Substitutions in a minibinder against a response regulator receiver domain

The target was a response regulator receiver domain-containing protein from Pseudomonadota.

Target sequence: MLRVLLVEDEPDVALVAATVLEDAGYHVTVASDGHEGLEIALQEQPELVVTDFMMPRLDGLEMIERLRLAGFERPIILATAIPEDHLPHHPAYDAYLAKPYGTRELLALVEAFRTQLGF

Starting binder sequence: ESEPSRRALAGLKEIIREAKASPMTEAREAALVEQGRVQLQIIDDLTDGQRQRVLERLHAQLAALR

Here is the predicted structure of the unmutated complex.
Amino acid sequence: MLRVLLVEDEPDVALVAATVLEDAGYHVTVASDGHEGLEIALQEQPELVVTDFMMPRLDGLEMIERLRLAGFERPIILATAIPEDHLPHHPAYDAYLAKPYGTRELLALVEAFRTQLGF
Amino acid sequence: ESEPSRRALAGLKEIIREAKASPMTEAREAALVEQGRVQLQIIDDLTDGQRQRVLERLHAQLAALR
Repeated sequence: MLRVLLVEDEPDVALVAATVLEDAGYHVTVASDGHEGLEIALQEQPELVVTDFMMPRLDGLEMIERLRLAGFERPIILATAIPEDHLPHHPAYDAYLAKPYGTRELLALVEAFRTQLGF
Repeated sequence: ESEPSRRALAGLKEIIREAKASPMTEAREAALVEQGRVQLQIIDDLTDGQRQRVLERLHAQLAALR
């Protein structure tokens, strides 16, 4: 069972996204900010991370950079309302998901990585 | 994705915010869960099963505040 870390500070988005992913057969852990996301990713080594960008204290791009520096090499999806060409310097995420996204868009992208990873 | 669905998500956010604003009681929990049920019916890219599972998770979160 593929383990997904969802890093999302908006509780309504987290509630719906985690439910939809679990309904599709994924194991989902939710982190409510970038520091918690960083800690959980390094400790639990999820197969996939889905993270927001705009979060207080430690944003998603900074979290991704710290994960890569620490040797975390698993796929990371960045989900944000900021257009990709407006993001600060190219960070080391593997896919971009524009907010607002539908549940089918989220599932399709996660499924693509599940297939790539052999699950 | 639709404007009504985005407003319904905002309604869920408000329910969660209000749940944390004062001590949870059985009556407040029931009222907030019912408000959540109404909002979830508006979100159009969920199945009825998904709506029920989201509602169950919301209910558990509110109950944990008691």

All structures and effects on binding described here were computed, not measured.

Mutant 1. The Asp45 to His variant was set against the starting binder, the first parent, and its predicted binding was inferior. Asp45, in a binder loop, had rested against the target's Thr103 and hydrogen-bonded to it through both backbone and side chain. With histidine there, the binder could not be placed reliably. Thr103 lies at the start of a target helix, where exposed backbone amides often welcome a carboxylate, and a bulkier, mostly neutral ring was probably a poor replacement. Asp45 was kept.

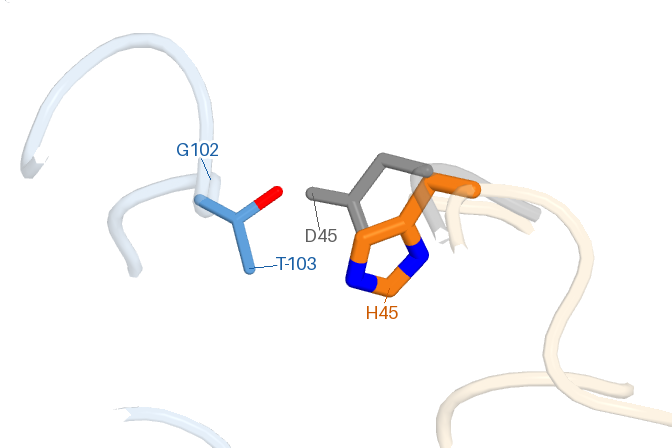
Asp45 to His near the target's Gly102 and Thr103, with the old side chain in gray, the new one in orange and target residues in blue. Only one of the repeated predictions is pictured each time, with dashes for its possible hydrogen bonds; the text counts only contacts that most of the models share.

Mutant 2. The complex formed by the target and the binder bearing Gln50 to Glu was predicted to be far tighter than with the parent. The glutamine, in helix 3, had only grazed the target's Thr19, Val20 and Asp23. Glutamate settled against Val20 and Asp23 and formed a salt bridge with the target's Arg104, which apparently outweighed the cost of bringing a negative charge near Asp23. The binder's Arg57 also gained a hydrogen bond to target Thr19 and lost its packing with Leu15. This mutant became the parent.

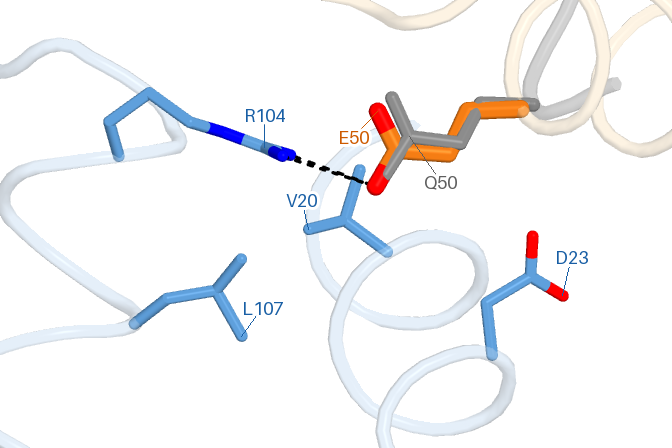
Gln50 to Glu, shown with the target's Val20, Asp23, Arg104 and Leu107.

Mutant 3. The binder was changed from Val54 to Leu, and the computed outcome was a steep decline in binding. Valine, in helix 3, had nestled among Leu15, Val16 and Thr19 on a target helix, whereas the mutant gave no dependable model of the complex. Leucine is also hydrophobic but reaches farther, so the likely problem was a lack of room between the helices. The substitution was dropped.

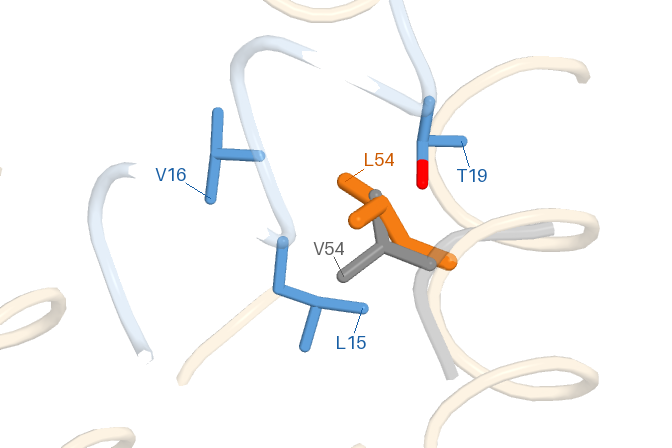
Val54 to Leu beside Leu15, Val16 and Thr19 of the target.

Mutant 4. The Leu9 to Arg variant was predicted to engage the target about as strongly as the parent did. Leucine, in helix 1, had lain against the target's Val16, while arginine merely brushed Asp12, Val16 and Thr103. Packing was also lost between binder Arg6 and target Pro100, and between binder Glu50 and target Asp23. The contacts did not explain why these losses cost so little. The parent retained Leu9.

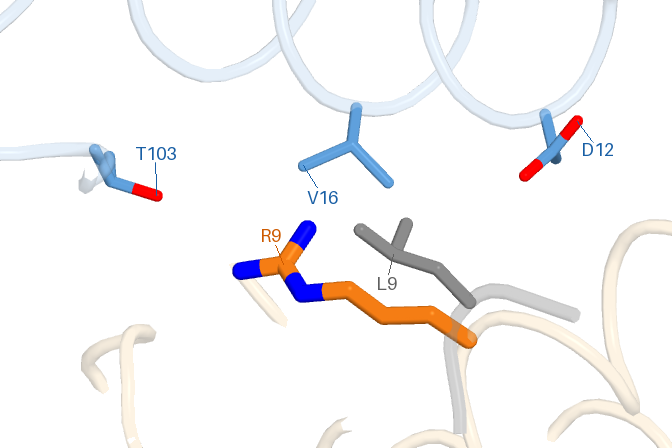
Leu9 to Arg, with the target's Asp12, Val16 and Thr103.

Mutant 5. The binder with Arg53 to Ala underperformed the parent by a wide margin in the predictions. From helix 3, Arg53 had packed against the target's Asp23 and formed a salt bridge with it. Alanine scarcely reached Asp23 or Thr19, and the binder's Glu50 lost its own packing with Asp23. Besides providing direct attraction, the arginine may have eased the repulsion between these neighboring acids. Arg53 stayed.

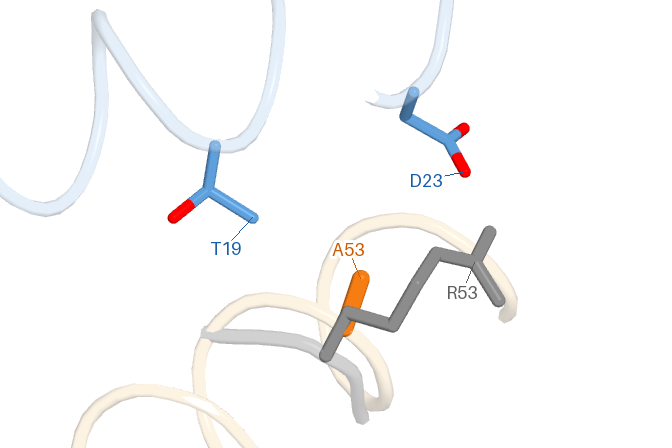
Arg53 to Ala, shown with target residues Thr19 and Asp23.

Mutant 6. After the substitution of Arg6 to Trp, modelled binding was weaker than the parent's. Arginine, in helix 1, had leaned on Pro100 in a target loop, but tryptophan made no lasting contact with the target. Aromatic rings often stack well on proline, yet this large, rigid side chain perhaps could not take up the position that a flexible one reached. The parent was unchanged.

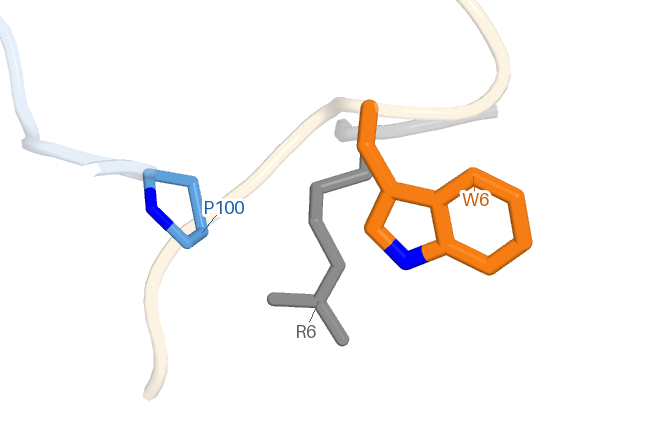
Arg6 to Trp, with the target's Pro100.

Mutant 7. The Ile16 to Arg variant was compared with the parent, and its predicted binding was essentially indistinguishable. Isoleucine, in helix 1, had touched the target's Pro11. Arginine kept that contact and added packing and a salt bridge with target Asp12. Elsewhere, the binder's Leu12 gained packing with Asp12, while its Lys13 traded packing there for a backbone hydrogen bond and lost a salt bridge to target Glu10. The binder's Arg57 also replaced its Leu58 against target Leu15. Gains and losses seemed to cancel, a reminder to judge a new salt bridge together with what shifts around it. Ile16 was retained.

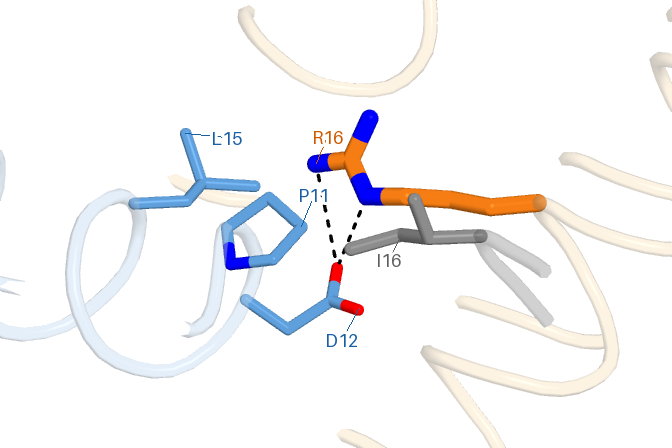
Ile16 to Arg alongside the target's Pro11, Asp12 and Leu15.

Mutant 8. With the binder bearing Leu12 to Arg, the complex was expected to be far looser than with the parent. Leu12, in helix 1, had made only glancing contact with the target's Asp12 and Val16, and the mutant had no well-defined placement. So little contact could hardly account for the result. The leucine may instead have supported the binder's own fold, or occupied a space too enclosed for a long, charged side chain. The substitution was not carried forward.

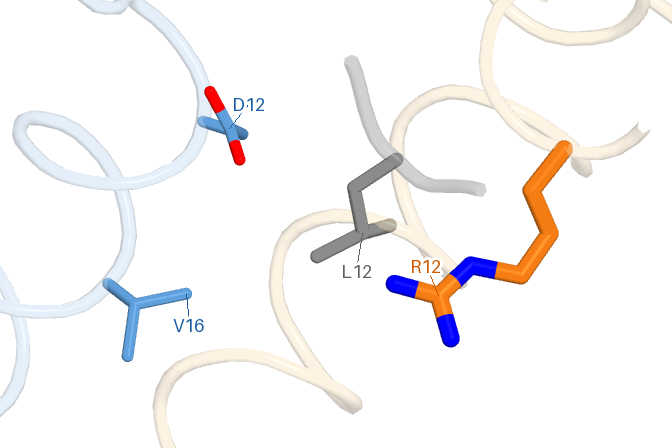
Leu12 to Arg, laid onto the parent's pose, with the target's Asp12 and Val16.

Mutant 9. The binder was changed from Asp45 to Asn, and the predicted result was a large drop in binding. In the current parent, this loop aspartate had packed against the target's Gly102 and Thr103. Its backbone had hydrogen-bonded to Thr103 and Arg104, and its side chain to both the backbone and side chain of Thr103. Asparagine kept only the bond from its own backbone to Thr103. Farther off, the binder's Arg6 and Glu50 lost their packing with target Pro100 and Asp23, respectively, and its Arg57 lost the hydrogen bond to target Thr19. Because asparagine is nearly the same size as aspartate, the result pointed to a need for the charged, hydrogen-bond-accepting carboxylate itself. Asp45 remained.

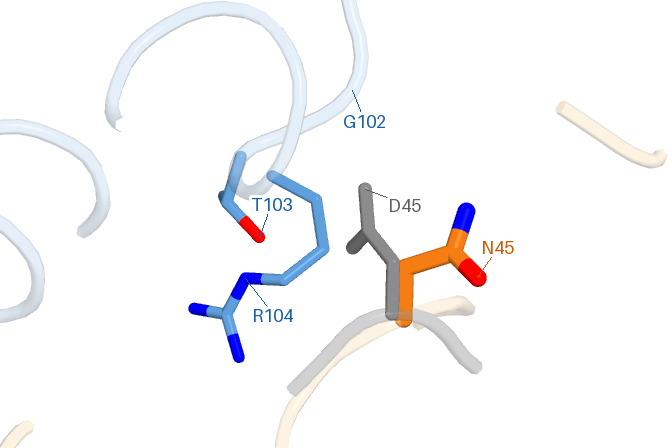
Asp45 to Asn, with Gly102, Thr103 and Arg104 of the target.

Mutant 10. The Arg6 to Gln variant engaged the target more strongly than the parent did, according to the predictions. Glutamine rested on the target's Pro100 as arginine had, and the only other difference was a loss of packing between binder Glu50 and target Asp23. The contacts therefore left the gain unexplained, although the contrast with tryptophan suggested that a slender, flexible side chain suited this part of helix 1. This mutant, carrying Gln6 and Glu50, became the parent.

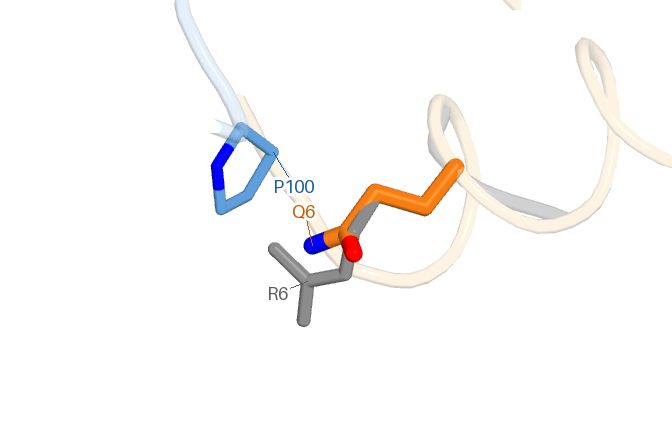
Arg6 to Gln, shown with Pro100 of the target.

Mutant 11. The binder with Arg53 to Tyr fell far short of the parent in computed binding. Where arginine had lain against the target's Asp23 and paired with its charge, tyrosine yielded no trustworthy bound structure. Tyrosine offers bulk and a hydroxyl group but no positive charge. Taken with the alanine mutant, this suggested that filling the space could not replace the salt bridge. The parent kept Arg53.

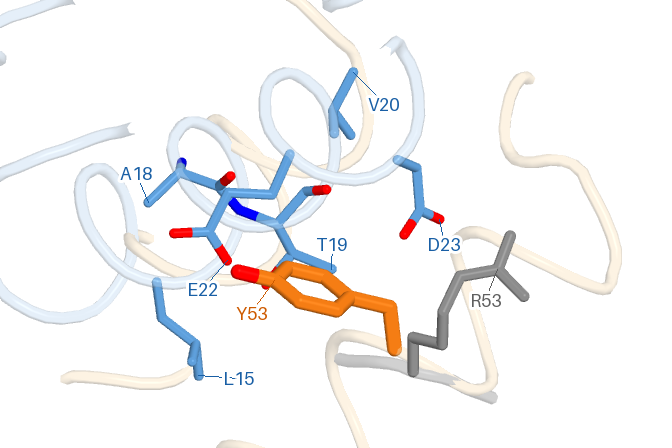
Arg53 to Tyr, superimposed on the parent's pose, with the target's Leu15, Ala18, Thr19, Val20, Glu22 and Asp23.

Mutant 12. Following the substitution of Asp45 to Ile, predicted binding was much weaker. The parent's aspartate had sat against the target's Gly102 and Thr103 and hydrogen-bonded to the latter, whereas the mutant's position on the target was uncertain. The branched hydrocarbon side chain of isoleucine cannot accept hydrogen bonds, and like histidine and asparagine it lacks the negative charge that this helix end appeared to prefer. The mutant was set aside.

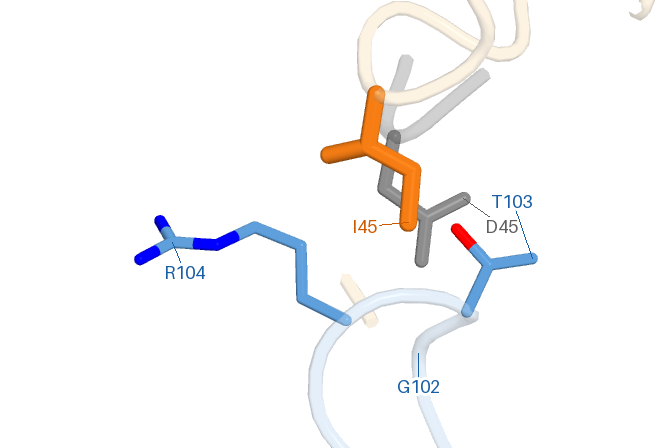
Asp45 to Ile near the target's Gly102, Thr103 and Arg104.

Mutant 13. The Lys13 to Asn variant was weighed against the parent, and its modelled binding was markedly inferior. Lysine, in helix 1, had packed along the target's Asp12 and formed a salt bridge with Glu10 in the adjoining loop. The shorter, neutral asparagine held on to Asp12 but lost the bridge, and binder Asp45 no longer packed against target Gly102. The missing charge pair was a plausible cause, though this mutant altered length and charge together. Lys13 was kept.

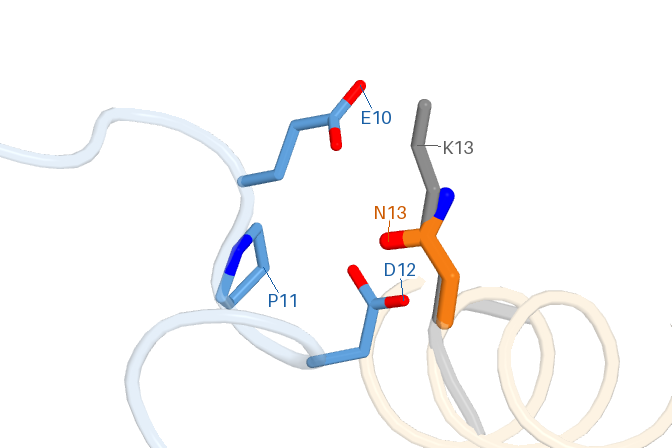
Lys13 to Asn, with target residues Glu10, Pro11 and Asp12.

Mutant 14. The complex between the target and the binder bearing Lys13 to Met was predicted to be much looser than with the parent. Methionine approaches lysine in length, and it lay against the target's Glu10 and Pro11 as well as Asp12, but it could not form the salt bridge to Glu10. Since broader packing did not compensate, positive charge was probably what this acidic patch required. The parent again stood.

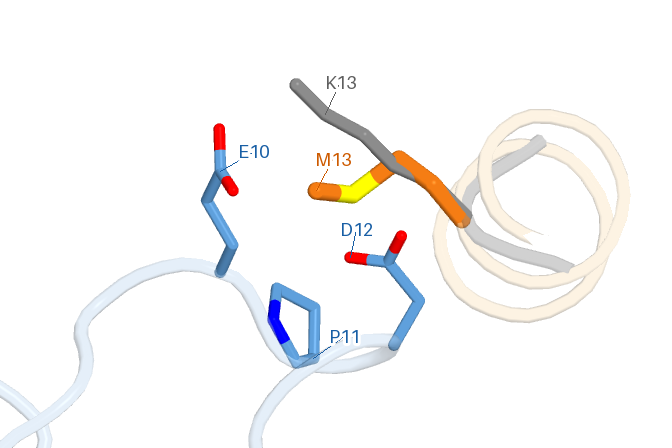
Lys13 to Met beside the target's Glu10, Pro11 and Asp12.

Mutant 15. The binder was changed from Arg53 to Pro, and the computed outcome was a sharp decline in binding. Arginine's packing and salt bridge with the target's Asp23 gave way to a complex that could not be modelled with confidence. Proline removed the charge, as alanine and tyrosine had, and it may also have distorted helix 3, because its backbone nitrogen cannot donate a helical hydrogen bond. The substitution was discarded.

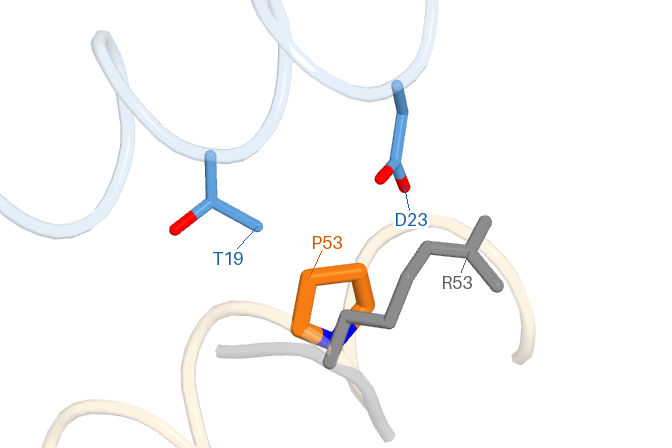
Arg53 to Pro, overlaid on the parent's pose, with the target's Thr19 and Asp23.

Mutant 16. The Glu1 to Met variant was predicted to engage the target more strongly than the parent did. Glutamate, in the loop at the binder's amino terminus, had touched the target's Pro100. Methionine preserved that contact and extended it to Gly102. A flexible, nonpolar side chain plausibly suited this uncharged stretch of target loop better than a carboxylate, which is costly to withdraw from water. The substitution was carried forward.

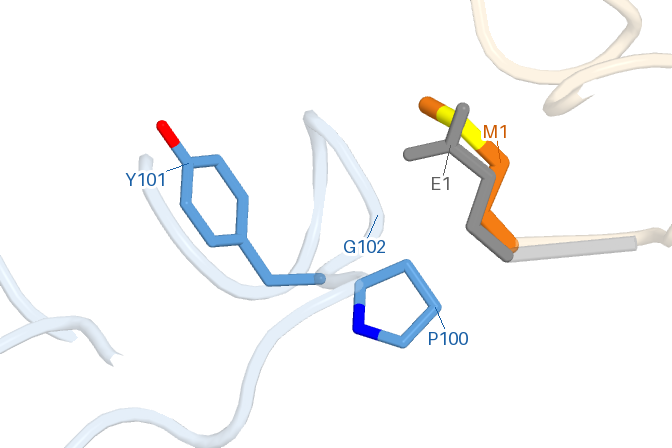
Glu1 to Met, with Pro100, Tyr101 and Gly102 of the target.

The best design overall combined Glu1 to Met, Arg6 to Gln and Gln50 to Glu. Its predicted binding ranked far above that of the starting binder, and its interface was modelled with confidence.

Final binder sequence: MSEPSQRALAGLKEIIREAKASPMTEAREAALVEQGRVQLQIIDDLTDGERQRVLERLHAQLAALR

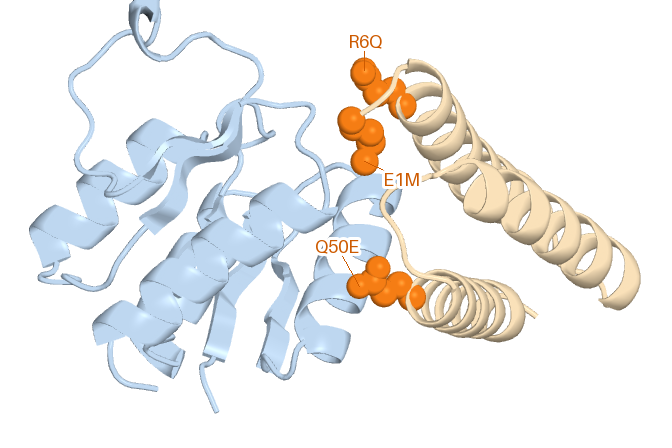
The whole final complex, with the target in pale blue, the binder in pale orange and the side chains that differ from the start as orange spheres.

Against this target, the predictions favored a closely fitted hydrophobic center surrounded by matched charges. At the center, the binder's compact Val54 met the target's Leu15, Val16 and Thr19, flanked by binder Leu9 and Leu58. Around it, the preferred binder residues were a positive Lys13 for target Glu10, a positive Arg53 for target Asp23, a negative Glu50 for target Arg104, and Asp45 for hydrogen bonds at target Thr103. The binder's Arg57 also paired with target Glu22, though it was never varied. Along the target loop from Pro100 to Gly102, flexible, uncharged side chains fared best, namely the binder's Met1 and Gln6.

The predictions argued against removing the charge at binder positions 13, 45 or 53, even with a side chain of similar size. They also disfavored the larger leucine at 54, tryptophan at 6 and arginine in place of Leu12, while arginine at 9 or 16 was tolerated but brought no expected gain.